Redesigning a minibinder against a Lewinella HEPN domain protein

The surface in question lies on the RiboL-PSP-HEPN domain-containing protein of Lewinella sp. W8. It is built from helices and their neighbouring loops, with aliphatic and aromatic side chains set among polar and charged ones. Wherever I speak of a structure, a contact or an effect on binding, I mean a computed prediction, not a measurement.

The target sequence, which may be one domain of the protein: MPNTRISGNYSRKEQDMIRSYVLLVHAEIESFFEERAKSKVESEFIKWKNKRKRSNTLLNLVAFLGAEIDWSKKKRTDKDQIQFRLNVLVTHFQNGVVQKNNGIKPDNLFKLLLPTGLEVADFDPTWLIEMENFGKDRGTIAHQPLSVQNTIDKVTEVDRIKNRILPEIAILDRLLSNK

The starting minibinder, 73 residues long: MTERERLKAEKAALLAEIEELAAKAKNPGRYNRLRGNIVPLAVEDDDDEEDIRDVIDLFRWLIERMRRDLRRS

Each round makes substitutions in the parent, meaning the best design so far, and is judged against it. The first parent is the starting design, which cannot be placed on the target with any confidence.

Round 1 makes E44D, D54N and W61Y, and the variant underperforms in silico. The binder gets a shorter acid in a loop, and its third helix loses a charge and swaps one aromatic ring for another. Neither design docks convincingly, so there are no contacts to explain the result.

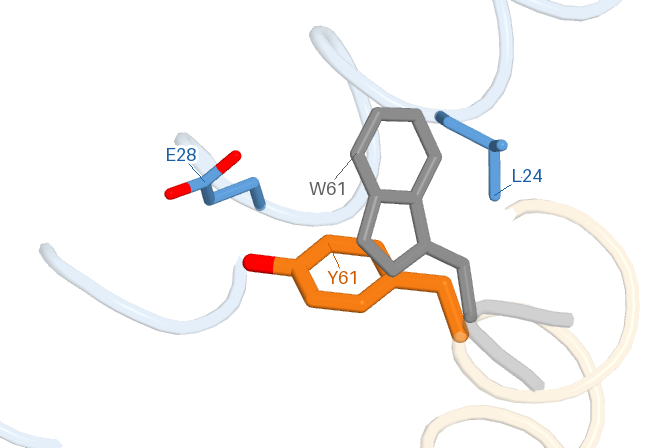
W61Y near target Leu24 and Glu28, with the old binder laid onto the new pose, the old side chain gray, the new one orange and target residues blue. Here and below, any dashes link polar atoms that lie close in one sampled model; only those that persist from model to model count as bonds in the text.

Round 2, with D46S and D48E, also underperforms. In the binder's acidic loop, one carboxylate becomes a hydroxyl and another gains a methylene. The binding mode remains undefined.

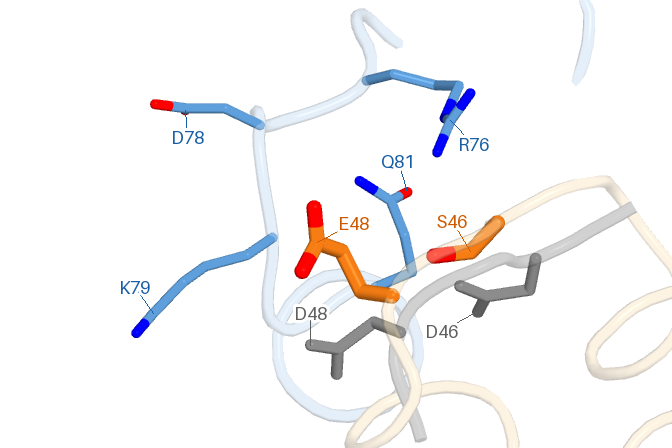
D48E and D46S with target Arg76, Asp78, Lys79 and Gln81.

In round 3, I38V, W61N and R68Y together underperform the parent. They trim a hydrophobic side chain in the binder's second helix and, in the third, replace an indole with an amide and a positive charge with a phenol. Without a dependable pose, I cannot assign a cause.

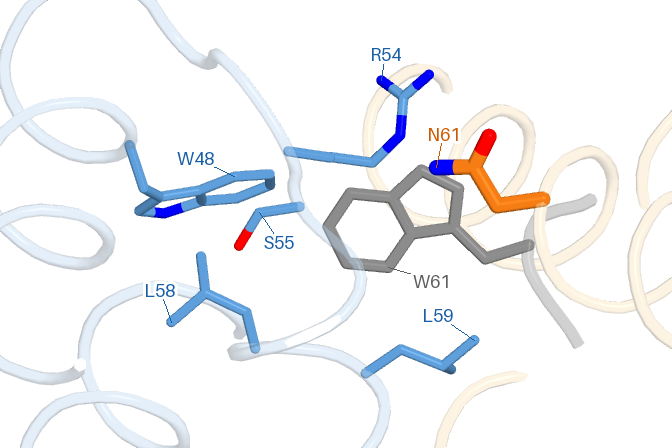
W61N with target Trp48, Arg54, Leu58 and Leu59.

Round 4 pairs L41A with L62K and underperforms in silico. Two binder leucines give way, one in a loop to a methyl group and one in the third helix to a charged chain. The binder still finds no definite site.

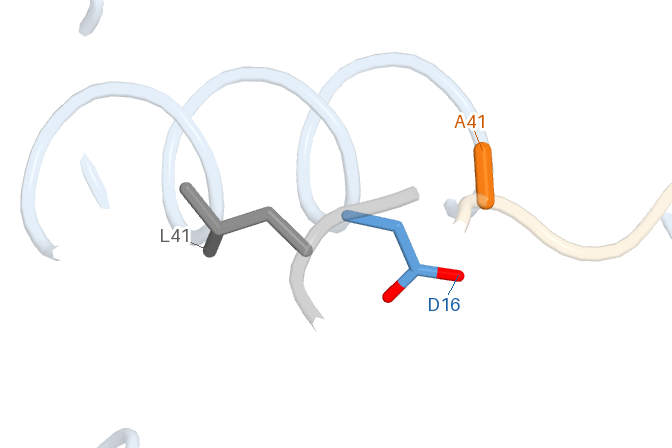
L41A near target Asp16, with the old binder superposed on the new pose.

L41E and E44T come in round 5, and the parent outperforms this variant too. In effect, a negative charge moves three places along the binder loop at the cost of a leucine. There is again no trustworthy interface to read, and the starting design stays.

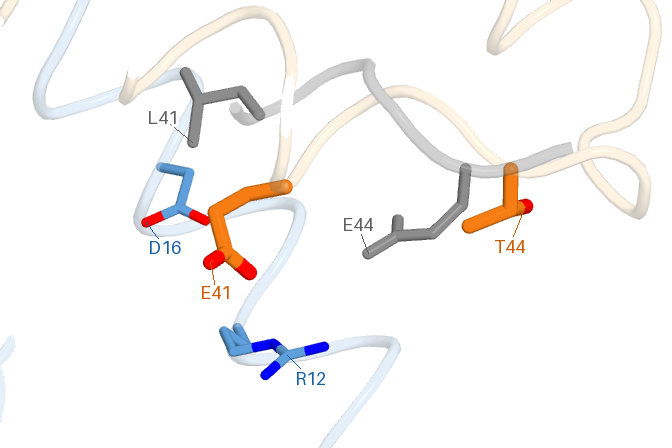
L41E and E44T near target Arg12 and Asp16, with the old binder laid onto the new pose.

Round 6 combines R33L, W61D, R65L and R71A, and outperforms the parent in silico. A defined pose now appears. On the binder's third helix, Asp61 forms a salt bridge with target Arg54, and Leu65, one turn along, rests against target Leu59. Binder Leu33 only grazes target Ala63, while binder Ala71 makes no lasting contact.

An acid facing an arginine and a leucine facing a leucine are natural matches, and I suspect that they help settle the helix. Shedding three arginines may also ease the approach to the target's basic residues. The four substitutions arrive together, however, so none can claim the gain alone. All are carried forward.

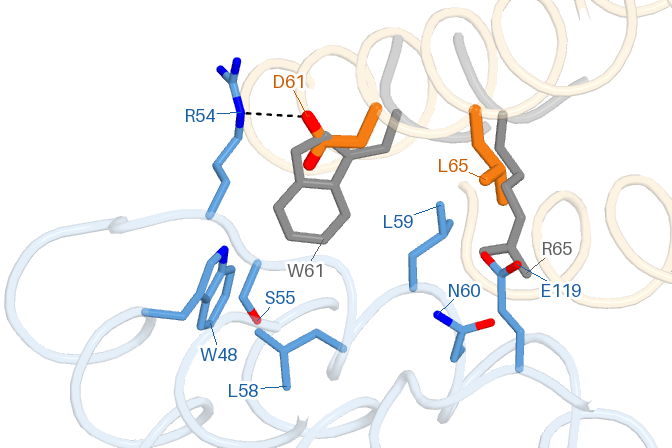
W61D and R65L with target Trp48, Arg54, Leu59 and Glu119.

Round 7 introduces L34D, L41F, E50D and D51V, which underperform the new parent. Binder Leu34 lay against target Ala63 and binder Glu50 paired with target Arg52, but aspartate keeps neither contact. Binder Val51 still touches target Gln81, though it cannot make the hydrogen bonds that Asp51 made to the backbone of target Gln81 and Ile82.

Binder Phe41 keeps the leucine's contacts with target Val62 and Arg85, trades Trp71 for Leu86 and Leu89, and adds a backbone hydrogen bond to Arg85. The pose shifts, and binder Ile38 leaves target Leu59 and Val62. The combined losses probably outweigh whatever the ring adds.

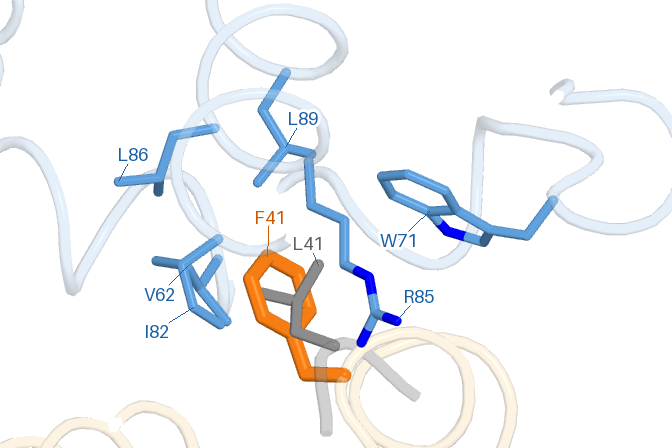
L41F among target Val62, Trp71, Arg85, Leu86 and Leu89.

The single substitution L7I, in round 8, outperforms in silico and is kept. This position in the binder's first helix has no persistent contact with the target as either isomer, so the contacts do not explain the improvement.

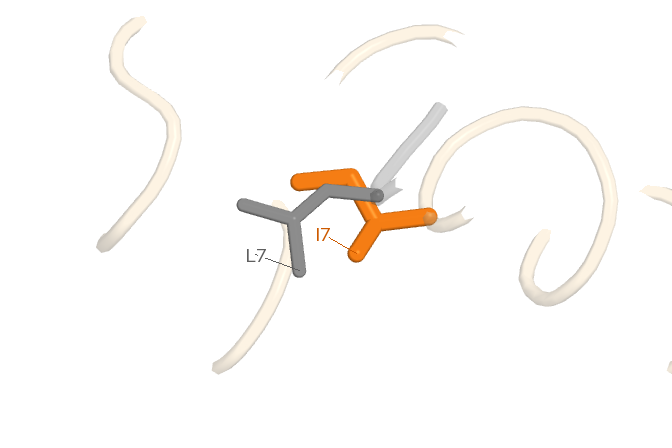
L7I, with no target residue near enough to be drawn.

Round 9 tests D51N alone, and it underperforms by a wide margin. In the parent, Asp51 of the third helix hydrogen bonds to the backbone of target Asp80, Gln81 and Ile82, as a carboxylate often does beside a run of amide groups. The variant adopts a different pose, with binder Asn51 bonding to target Arg5 and Glu14 and lying against Tyr10. I infer that this particular parent depends on the carboxylate to hold its place.

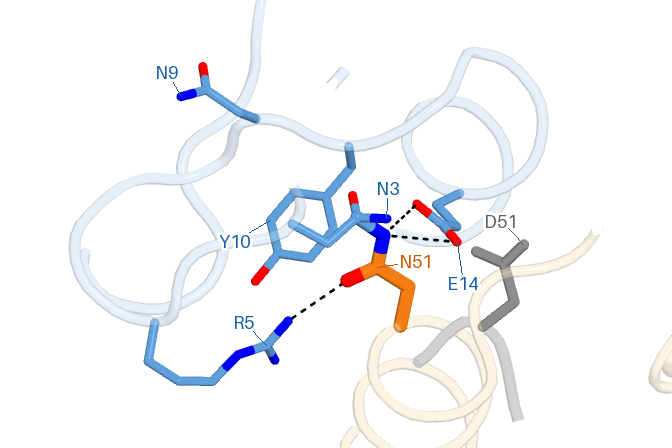
D51N with target Arg5, Tyr10 and Glu14, the old binder laid onto the new pose.

With N37Q, L41D and L62I, round 10 underperforms heavily. The parent's Asn37, in the second helix, hydrogen bonds to the backbone of target Ala63. Its Leu41 leans on target Val62 and Arg85, and its Leu62 brushes target Leu59. The variant has no reliable placement, and this round cannot divide the blame.

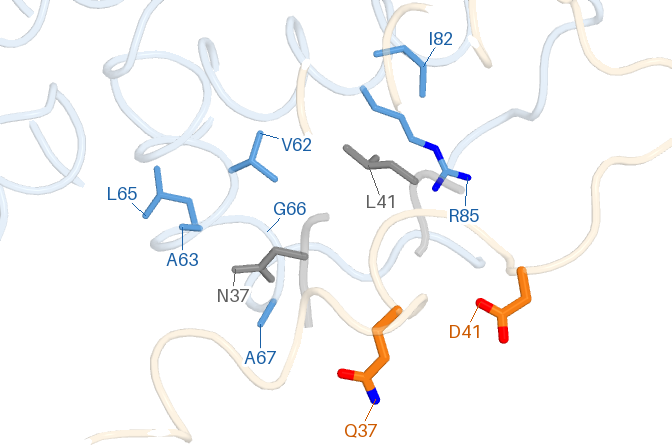
N37Q and L41D near target Val62, Ala63 and Arg85, with the variant laid onto the parent's pose.

Round 11 makes R30K and N37Q, and the parent far outperforms it. Binder Arg30 had no stable partner to lose, whereas binder Asn37 fitted against target Ala63, Gly66 and Ala67. The pose again becomes uncertain. Glutamine may be too long for that close approach to the backbone, although it has not been tested alone.

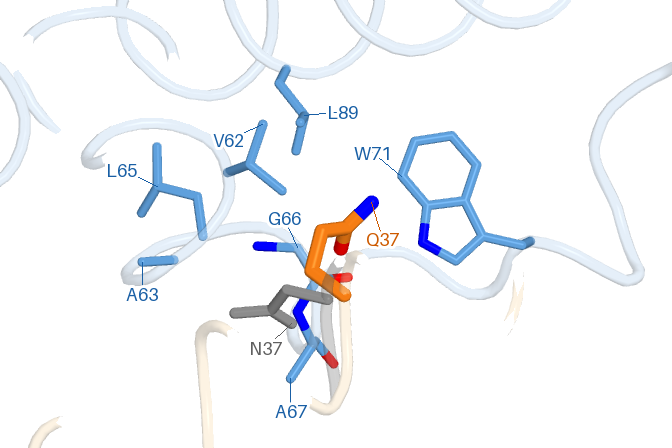
N37Q beside target Ala63, Gly66 and Ala67, with the variant superposed on the parent's pose.

Round 12 isolates L41D, which underperforms severely in silico. The binder leucine's packing on target Val62 and Arg85 is gone, and no convincing pose survives, even though an aspartate could in principle pair with the arginine. As this parent sits, it seems to need the nonpolar contact.

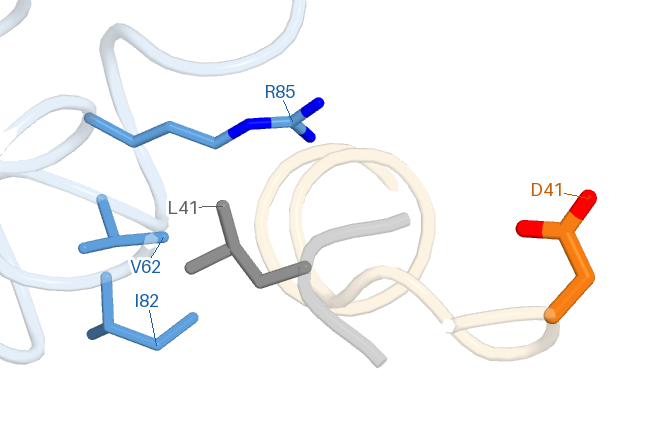
L41D near target Val62, Ile82 and Arg85, with the variant laid onto the parent's pose.

Round 13 brings together R30K, L41D and D69E, and the combination outperforms the parent. Where the arginine was idle, binder Lys30 hydrogen bonds to target Asn60 and lies along Ala63 and Phe64, which suits an amine on an aliphatic stem. Binder Asp41 only skims target Trp71, Ser72 and Arg85. Binder Glu69 comes near target Glu119, a meeting of like charges that the aspartate avoided and that looks unhelpful.

The pose also shifts. Binder Tyr31 gains a backbone-to-backbone hydrogen bond with target Ala63 as binder Asn37 loses its bond there, and binder Asp57 gains a backbone hydrogen bond to target Arg54. My reading is that the newly engaged loop makes binder Leu41 dispensable, so a substitution that is damaging alone becomes tolerable. All three pass into the parent.

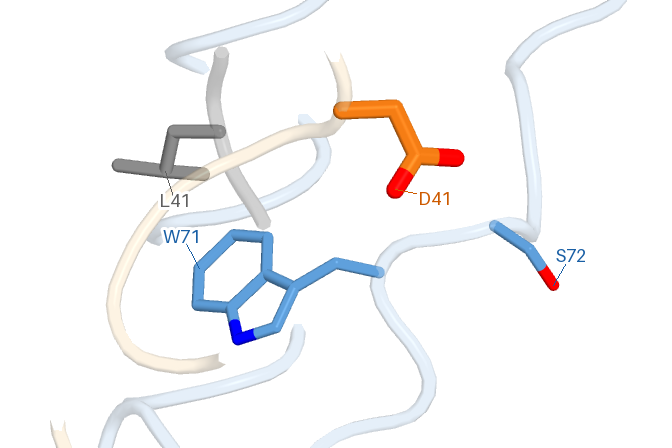
L41D with target Trp71 and Ser72, the old binder superposed on the new pose.

In round 14, L33N and D51N outperform in silico, and both are retained. Binder Leu33 made only glancing contact with target Ala67, but Asn33 sits on target Gly66 and hydrogen bonds to its backbone, which glycine leaves accessible. Binder Asn51 gives up the aspartate's bonds to the backbone of target Asp80 and Gln81, stays against Gln81 and bonds to the backbone of Ile82. It also removes a negative charge from beside target Asp80.

As the pose adjusts, binder Asn32 pairs backbones with target Ala67, binder Leu34 meets target Val62, and the backbone of binder Gly36 bonds to target Trp71. Binder Asp57 loses its backbone bond. The more extensive hold in the loop region may be why asparagine is accepted at binder position 51 here and was not in round 9.

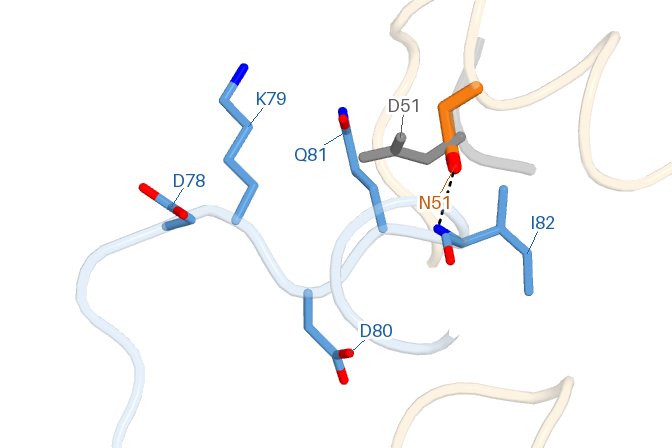
D51N with target Lys79, Asp80, Gln81 and Ile82.

Round 15 makes Y31E, N33A, N37H and L65Y, and greatly underperforms the parent. All four residues were in use. Binder Tyr31 lay on target Ala63, binder Asn33 bonded to target Gly66, binder Asn37 bonded to target Trp71 and the Val62 backbone, and binder Leu65 covered target Leu59. The variant cannot be docked with confidence. Lost hydrogen bonds, added charge and extra bulk are all plausible causes, and I cannot separate them.

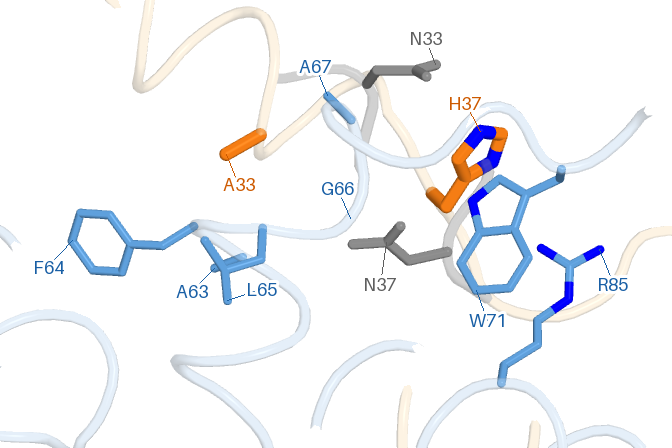
N37H and N33A near target Ala63, Gly66, Ala67 and Trp71, with the variant laid onto the parent's pose.

The best design is therefore that of round 14, which far outperforms the start in silico and has a confidently predicted interface. Relative to the start, it carries L7I, R30K, R33N, L41D, D51N, W61D, R65L, D69E and R71A.

Its sequence: MTERERIKAEKAALLAEIEELAAKAKNPGKYNNLRGNIVPDAVEDDDDEENIRDVIDLFRDLIELMRRELARS

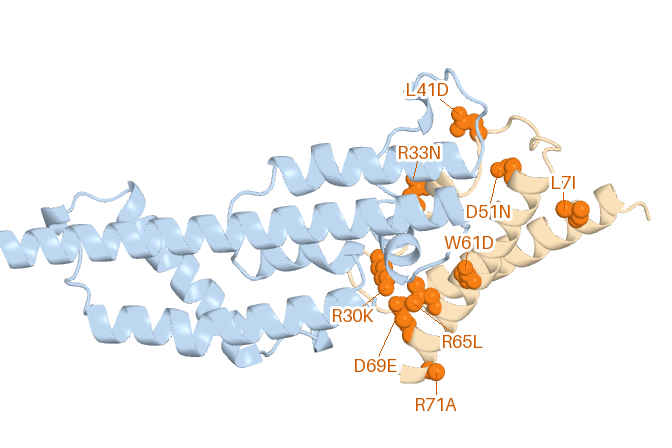
The whole final complex, with the target pale blue, the binder pale orange and the side chains that differ from the start as orange spheres.

Against this target, the predictions favor a binder that hydrogen bonds to the backbone between target Val62 and Ala67. Here that comes from the main chain of binder residues 31 and 32 and from short amides at 33 and 37, with binder Lys30 reaching target Asn60. They also favor aliphatic cover for the nonpolar patches: binder Leu34 on target Val62, binder Ile38, Val55 and Leu58 on target Ile82, and binder Leu62 and Leu65 on target Leu59. Alongside these, binder acids at 54, 57 and 61 meet target Arg52 and Arg54, and binder Arg72 meets target Glu119.

The predictions disfavor larger side chains at binder position 37, and an acid at 34 or a valine at 51, though all were seen only in combinations. Position 51 appears to want a short polar side chain that can bond to the target backbone around Gln81 and Ile82. Replacing binder Asp51 with asparagine or Leu41 with aspartate is best avoided in isolation, since each is tolerated only in designs where the binder loop around residues 30 to 33 has a hold of its own on the target.